A phenylalanine near the N terminus, set in a helix among methionines, alanines and an isoleucine, is the most distinctive residue of this site on a head-tail adaptor protein from Rhodobacterales. Beside that greasy helix lie strands and loops rich in charged side chains.

The target sequence is: MNAFATAMNMIFTDPNMAMDAIWFTGGTGPGVAIRVIRKSSDEITPFGAGRIQSETTQIDARVADMPTPASGDQIRIGQEDFILQGDPKLDRERLIWTLNTRTP

The starting binder is a nanobody: QVQLVESGGGLVQAGGSLRLSCTASGRTDSLFFMAWFRQAPGKEREFLATVVLRTGRTYYMDSVKGRFTISRDKGKNTVYLQMDSLKPEDTAVYYCTARSDGYGYGSYWGQGTQVTVSS

Backbone model:
Amino acid sequence: MNAFATAMNMIFTDPNMAMDAIWFTGGTGPGVAIRVIRKSSDEITPFGAGRIQSETTQIDARVADMPTPASGDQIRIGQEDFILQGDPKLDRERLIWTLNTRTP
Amino acid sequence: QVQLVESGGGLVQAGGSLRLSCTASGRTDSLFFMAWFRQAPGKEREFLATVVLRTGRTYYMDSVKGRFTISRDKGKNTVYLQMDSLKPEDTAVYYCTARSDGYGYGSYWGQGTQVTVSS
């Protein structure tokens, strides 16, 4: 078992850090319940040039919850849908996917 | 890359206290959390506590909850492990660790600092 798995599990199960989501392979089927951390891109630019109205949202998910993410998969968080775009990025220790997404 | 340097280890009598420090340097702006592990002779590394750097939220293993406190210095990339009510079974090499956020990053480990608790 990877040394950091316990720490990541504690973080991802904390409702103050992570949220419930559903992962759909290819955007269809019954989906799989997972926990994710959502990153807001409009908080990256606090300067008065306005917030970036980004269609791209980064989502982190545990490899154990989402072993085979692929471009075109869908993640639903509450009432919002996100489509995975590009190759999912796996960290060096193979614990976390970083997912770039767009809105449908 | 990130470098981690621990300090504060040493010899202490049972019931005593020590405070470990860990300073991160290098490309620290992407760090997600910092954590403490320990490894006693002949045992596997044991996760102890972690702090998420953006939010300050802390998490502890039951074996140290109530005795150890992880904290961070706001404005610095330094975390601390306050260890109170030390027991001989706390004798170990203590490692500072950090994990980055985003793609292309991973986990980082310090060299370790020895803590020895005598009875």

Every structure here is modelled, so read each effect on binding as a prediction, not a measurement. Residues are numbered sequentially along each chain, with no antibody numbering scheme.

At the outset, the binder's F33, F37, T97, S107 and W109 gather around that phenylalanine, the target's F4. CDR2 covers the far end of the helix, while CDR3 reaches toward the charges. Each variant is made from, and compared with, the best design so far, which we call the template. All edits are to the binder.

What happens when V52M in CDR2 joins R99K and S107Y in CDR3? The variant is predicted to bind far more weakly, and it cannot be placed reliably on the target. In the template, V52 rests against the target's I11 and M17, R99 forms salt bridges with its D91 and E93, and S107 touches F4 while hydrogen bonding to E93. Methionine and tyrosine need more room, and lysine offers fewer hydrogen bonds than arginine, but the blame cannot be assigned to one edit.

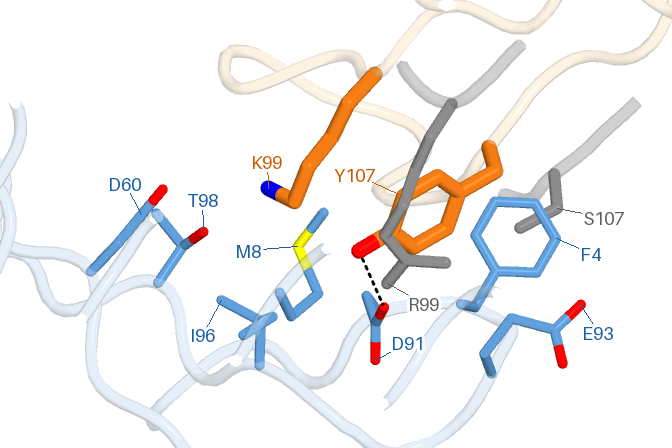
S107Y and R99K near the target's F4, D91 and E93, with old side chains in gray, new ones in orange and target residues in blue. Dashes in these pictures mark polar contacts in a single prediction; the text goes by what most predictions agree on, which may be fewer bonds.

How does Y59L, in CDR2, fare alone? Predicted affinity is much lower, with no dependable model of the complex. Tyrosine lays its ring against the target's M10, I11 and D14 and gives D14 a hydrogen bond. Leucine is hydrophobic too, but has neither the flat ring nor the hydroxyl, and either loss could matter.

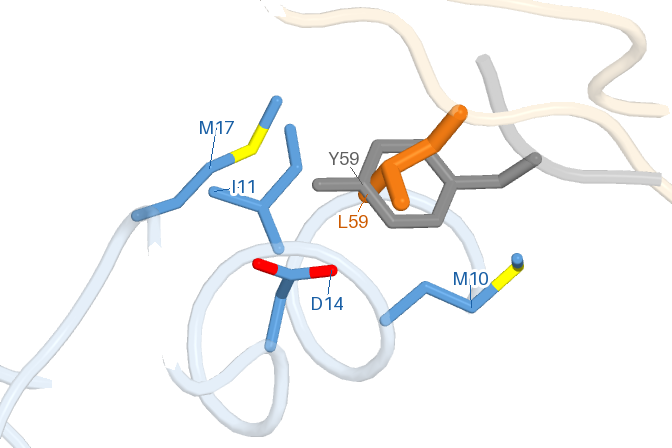
Y59L beside the target's M10, I11, D14 and M17.

What do D101Q, G104R and G106E do to CDR3? The set is predicted to be harmless but no real gain, so the template stays. D101 has a salt bridge to the target's K39 but also sits near the like-charged D60. Glutamine gives up the bridge and hydrogen bonds to D60, which may be a roughly even trade. R104 finds no lasting partner, and E106 only grazes the target's R92, as the glycine did.

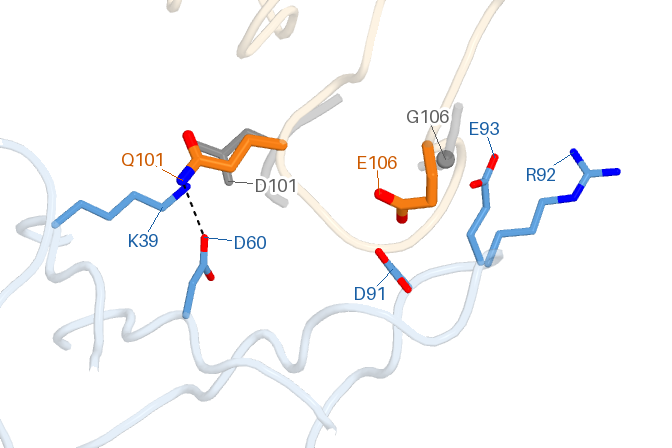
D101Q and G106E with the target's K39, D60 and R92.

How about Y59E, R99Y and D101N together? This variant is far inferior by the score, and its position on the target is uncertain. Y59E puts a negative charge where the ring met the target's acidic D14. The other edits remove the charges that paired with its D91, E93 and K39. Any of these could hurt.

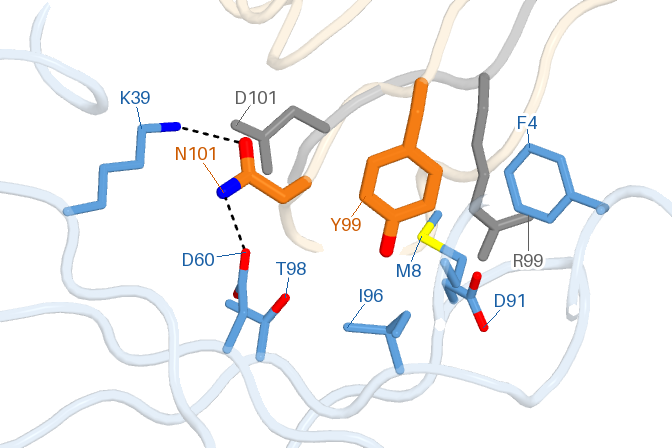
R99Y and D101N among the target's K39, D60 and D91.

What follows from F32L in CDR1, combined with Y105M and S107I in CDR3? The edits are predicted to weaken binding greatly, leaving no trustworthy pose. In the template, F32 lies against the target's M8, I11 and M17, while Y105 just brushes its D91 and R92. Both rings are replaced, and isoleucine cannot make the hydrogen bond that S107 offers E93. Their separate effects are hidden here.

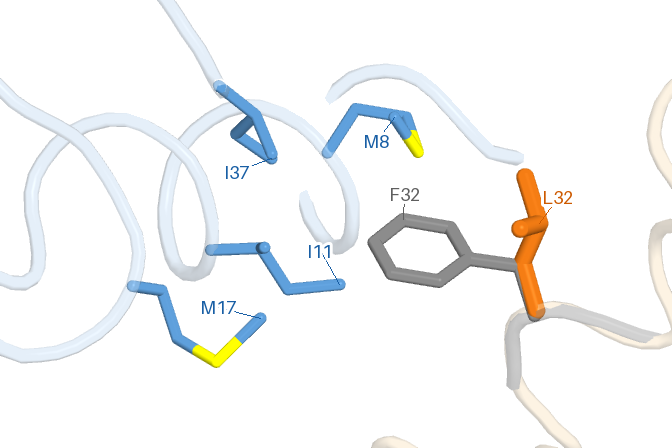
F32L near the target's M8, I11 and M17, with the variant laid onto the template's pose.

What does Y59H do? It is predicted to be very harmful, and the binder again lacks a settled position. Histidine is aromatic and can hydrogen bond, but it is shorter and more polar than tyrosine. It may be unable to cover the target's M10 and I11 while also reaching D14.

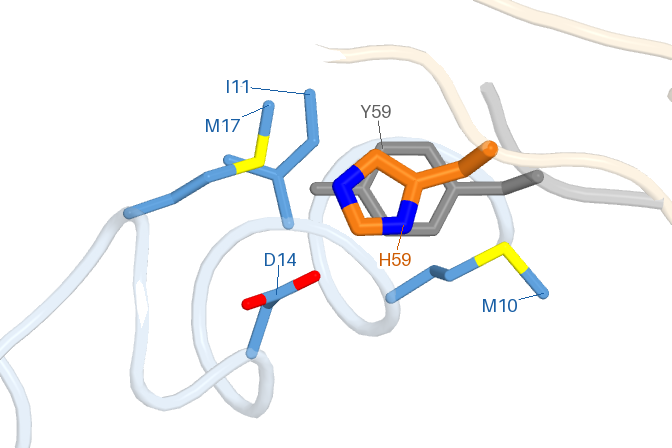
Y59H next to the target's M10, I11 and D14.

How does R57K, also in CDR2, compare? Predicted affinity is lower. Lysine keeps the salt bridge to the target's D14 but loses arginine's close fit against D14, N16 and M17. Charge alone therefore seems insufficient, and the broad, flat end of arginine probably contributes as a surface too.

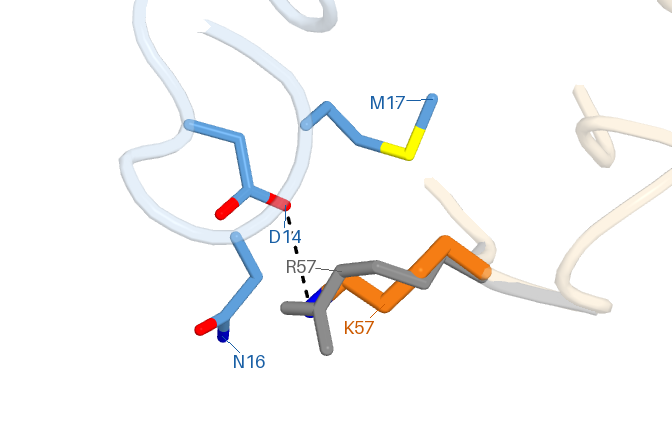
R57K with the target's D14, N16 and M17.

What is the effect of F32L by itself? The variant is predicted to bind much more weakly, and no reliable complex emerges. Leucine probably cannot fill the space that the larger ring occupies between the target's M8, I11 and M17. This edit alone could account for the earlier result with Y105M and S107I, so that variant says little about those two.

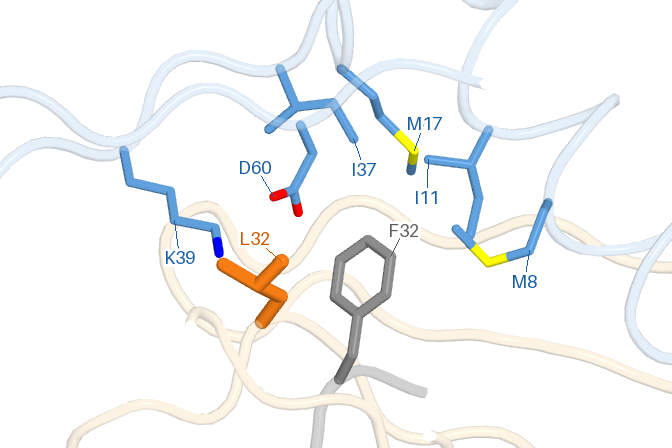
F32L beside the target's M8, I11 and M17.

And R57T? It is inferior by the score. The short, neutral threonine loses the salt bridge and makes only glancing contact with the target's D14 and M17. Elsewhere, the binder's Y105 gains a hydrogen bond to the target's D60 and settles against D91 and I96, evidently without making up the difference. Both replacements at position 57 suggest that it needs arginine's shape as well as its charge.

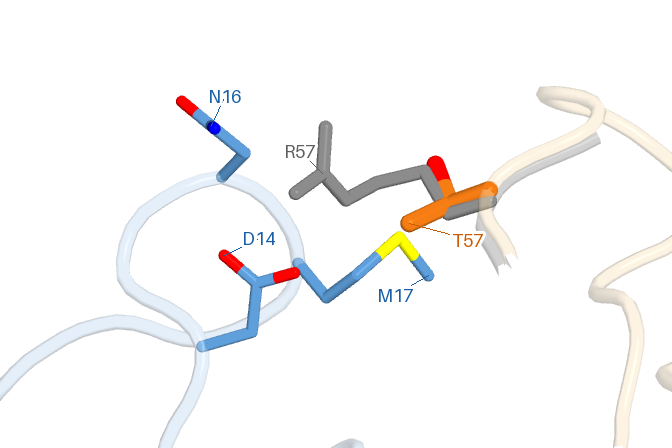
R57T facing the target's D14, N16 and M17.

Where do Y59W, D101E and S107N lead? Predicted affinity is far lower, and the pose is unresolved. Tryptophan is bulkier than tyrosine and lacks the hydroxyl that bonds to the target's D14. Glutamate keeps a negative charge near its D60, and asparagine is larger than the serine beside F4. Each edit preserves some of the old chemistry, but the combination is not tolerated.

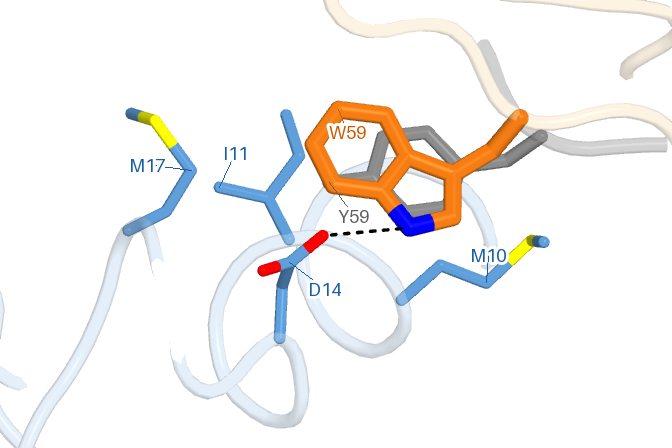
Y59W alongside the target's M10, I11 and D14.

What about T97M, G102S and S107M, all in CDR3? They are predicted to be strongly harmful together, with no convincing placement of the binder. T97 and S107 are small residues that touch the target's F4, so long methionines may crowd it, and the serine's hydrogen bond to E93 cannot survive. G102 only skims the target's K39 and T98, though replacing it might alter the loop.

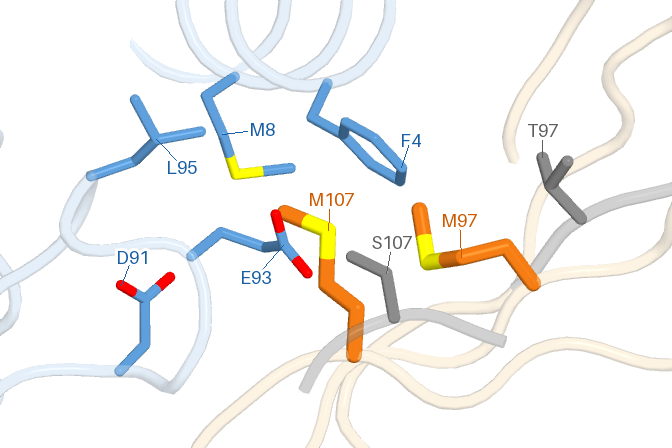
S107M and T97M around the target's F4 and E93.

How does T97Y perform alone? It is predicted to weaken binding severely, and the complex cannot be modelled with confidence. Aromatic rings often pair well, but the compact threonine already touches the target's F4. A tyrosine probably takes up the room that F4 itself needs.

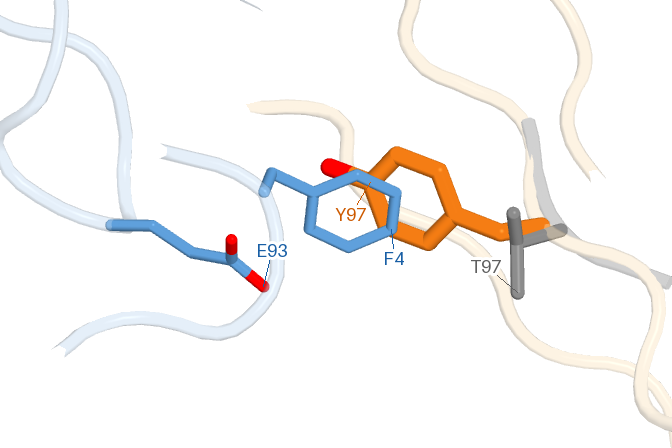
T97Y near the target's F4 and E93, with the variant laid onto the template's pose.

What if D101Q and G106E come with G102E? This variant is predicted to bind more tightly, and it becomes the template. Q101 trades its salt bridge for contact with the target's K39 and a backbone hydrogen bond, removing a negative charge from beside D60. E106 now forms a salt bridge with the target's R92, while E102 has no steady partner. The binder's Y105 hydrogen bonds to D60, and its R99 gains contact with F4 but loses the bridge to E93.

The earlier variant with D101Q and G106E carried G104R instead of G102E and made no headway. The gain may therefore depend on how the whole loop settles.

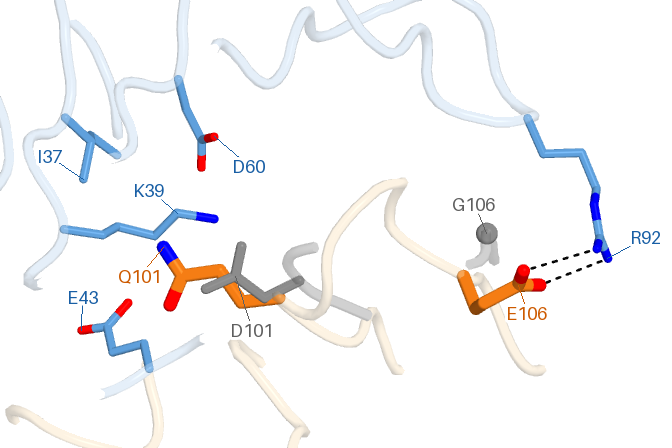
D101Q and G106E with the target's K39, D60 and R92.

How do Y59I, Y105D and S107D affect this template? The result is far inferior by the score, with no credible binding pose. Y105 now lies against the target's M8, D60, D91 and I96, so an aspartate there would face acidic residues, as would one at 107 beside E93. Repulsion is plausible, but the loss of Y59 could be enough by itself.

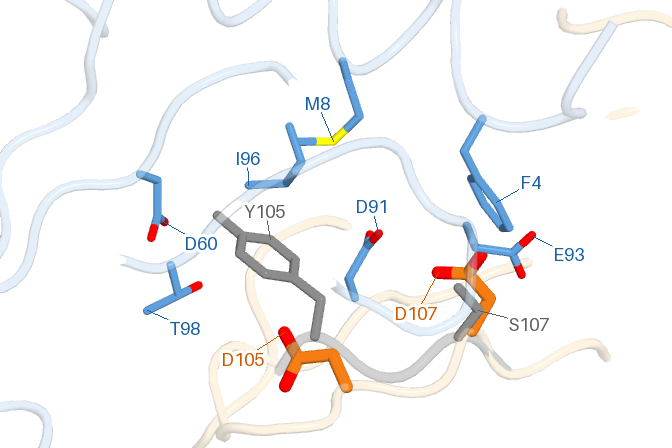
Y105D and S107D near the target's D60, D91 and E93, with the variant laid onto the template's pose.

What does L53W in CDR2 bring? Predicted affinity is higher, and the edit is carried forward. Neither leucine nor tryptophan makes steady contact with the target, so direct contacts do not explain the gain. Other residues shift: the binder's Q101 hydrogen bonds to the target's D60 and eases off K39, Y103 meets the target's N100, and F32 loses touch with M17. An indirect effect on loop shape is possible.

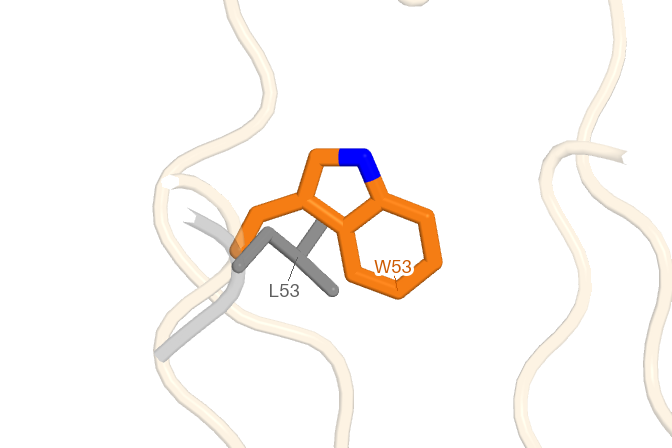
L53W, with no target residue close enough to be drawn.

What is the result of Y105L? The edit is predicted to be very harmful. In the template, this tyrosine spans the target's M8, D60, D91 and I96, hydrogen bonds to D60, and pairs backbone to backbone with R92. Leucine keeps only the contact with I96, and Q101 loses its own bond to D60. A ring with a polar tip seems well suited to this partly greasy, partly acidic spot.

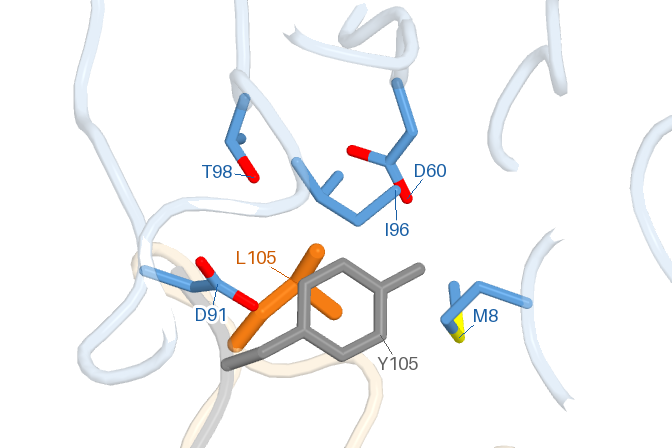
Y105L among the target's M8, D60, D91 and I96.

What comes of F33L in CDR1, R54S in CDR2 and G104R in CDR3? Together they are predicted to strengthen binding, and all are kept. Where glycine barely reached the target's K89 and T98, R104 hydrogen bonds to the backbone of L90 and lies along L90 and R92, despite sharing a positive charge with R92. L33 gives up the phenylalanine's contacts with the target's F4 and A7 and only brushes M8 and I11. Position 54 has no steady contact before or after. R104 is a tempting explanation, but it is never tested alone, and it found no partner in the earlier variant.

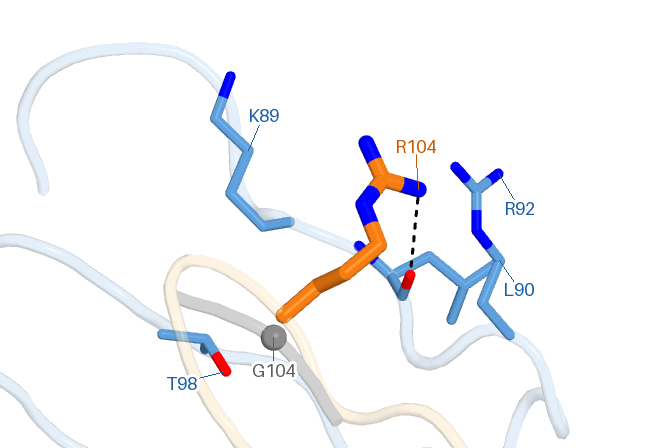
G104R beside the target's K89, L90 and R92.

That variant is the best overall. It carries F33L, L53W, R54S, D101Q, G102E, G104R and G106E, has a confidently modelled interface, and is predicted to bind far more tightly than the starting nanobody.

Its sequence is: QVQLVESGGGLVQAGGSLRLSCTASGRTDSLFLMAWFRQAPGKEREFLATVVWSTGRTYYMDSVKGRFTISRDKGKNTVYLQMDSLKPEDTAVYYCTARSQEYRYESYWGQGTQVTVSS

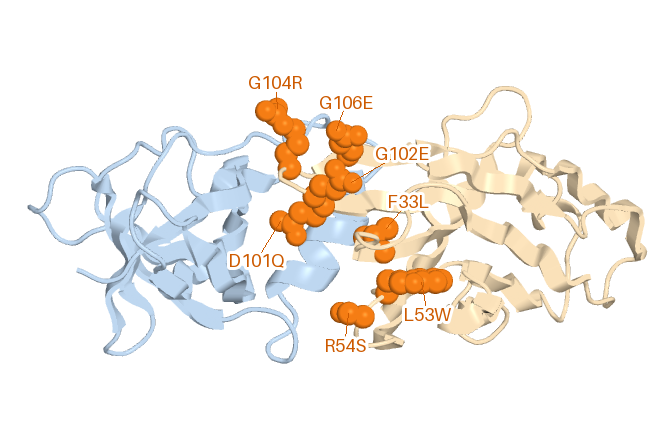
The final complex, with the target in pale blue, the binder in pale orange and the side chains that differ from the start as orange spheres.

So what does this target want from a binder? Along the helix, the predictions favor a close hydrophobic fit. The binder's F37, W109 and compact T97 surround the target's F4, a phenylalanine at 32 covers M8 and I11, and V52 meets I11 and M17. At the target's D14, they favor tyrosine at 59 and arginine at 57, each supplying both a polar bond and a broad surface.

On the charged side, they favor tyrosine at 105, reaching the target's D60 and I96. The best design supports it with neutral Q101 bonding to K39, D60 and T98, R99 paired with D91, E106 paired with R92, and R104 bonding to the backbone of L90, though these edits and R99 are never tested singly.

The predictions argue against leucine at 32, 59 or 105, histidine at 59, a shorter side chain at 57 and a bulky ring at 97. Every variant that replaces S107 also fares badly, but always alongside other edits, so keeping that small hydrogen-bonding residue between the target's F4 and E93 is the cautious choice.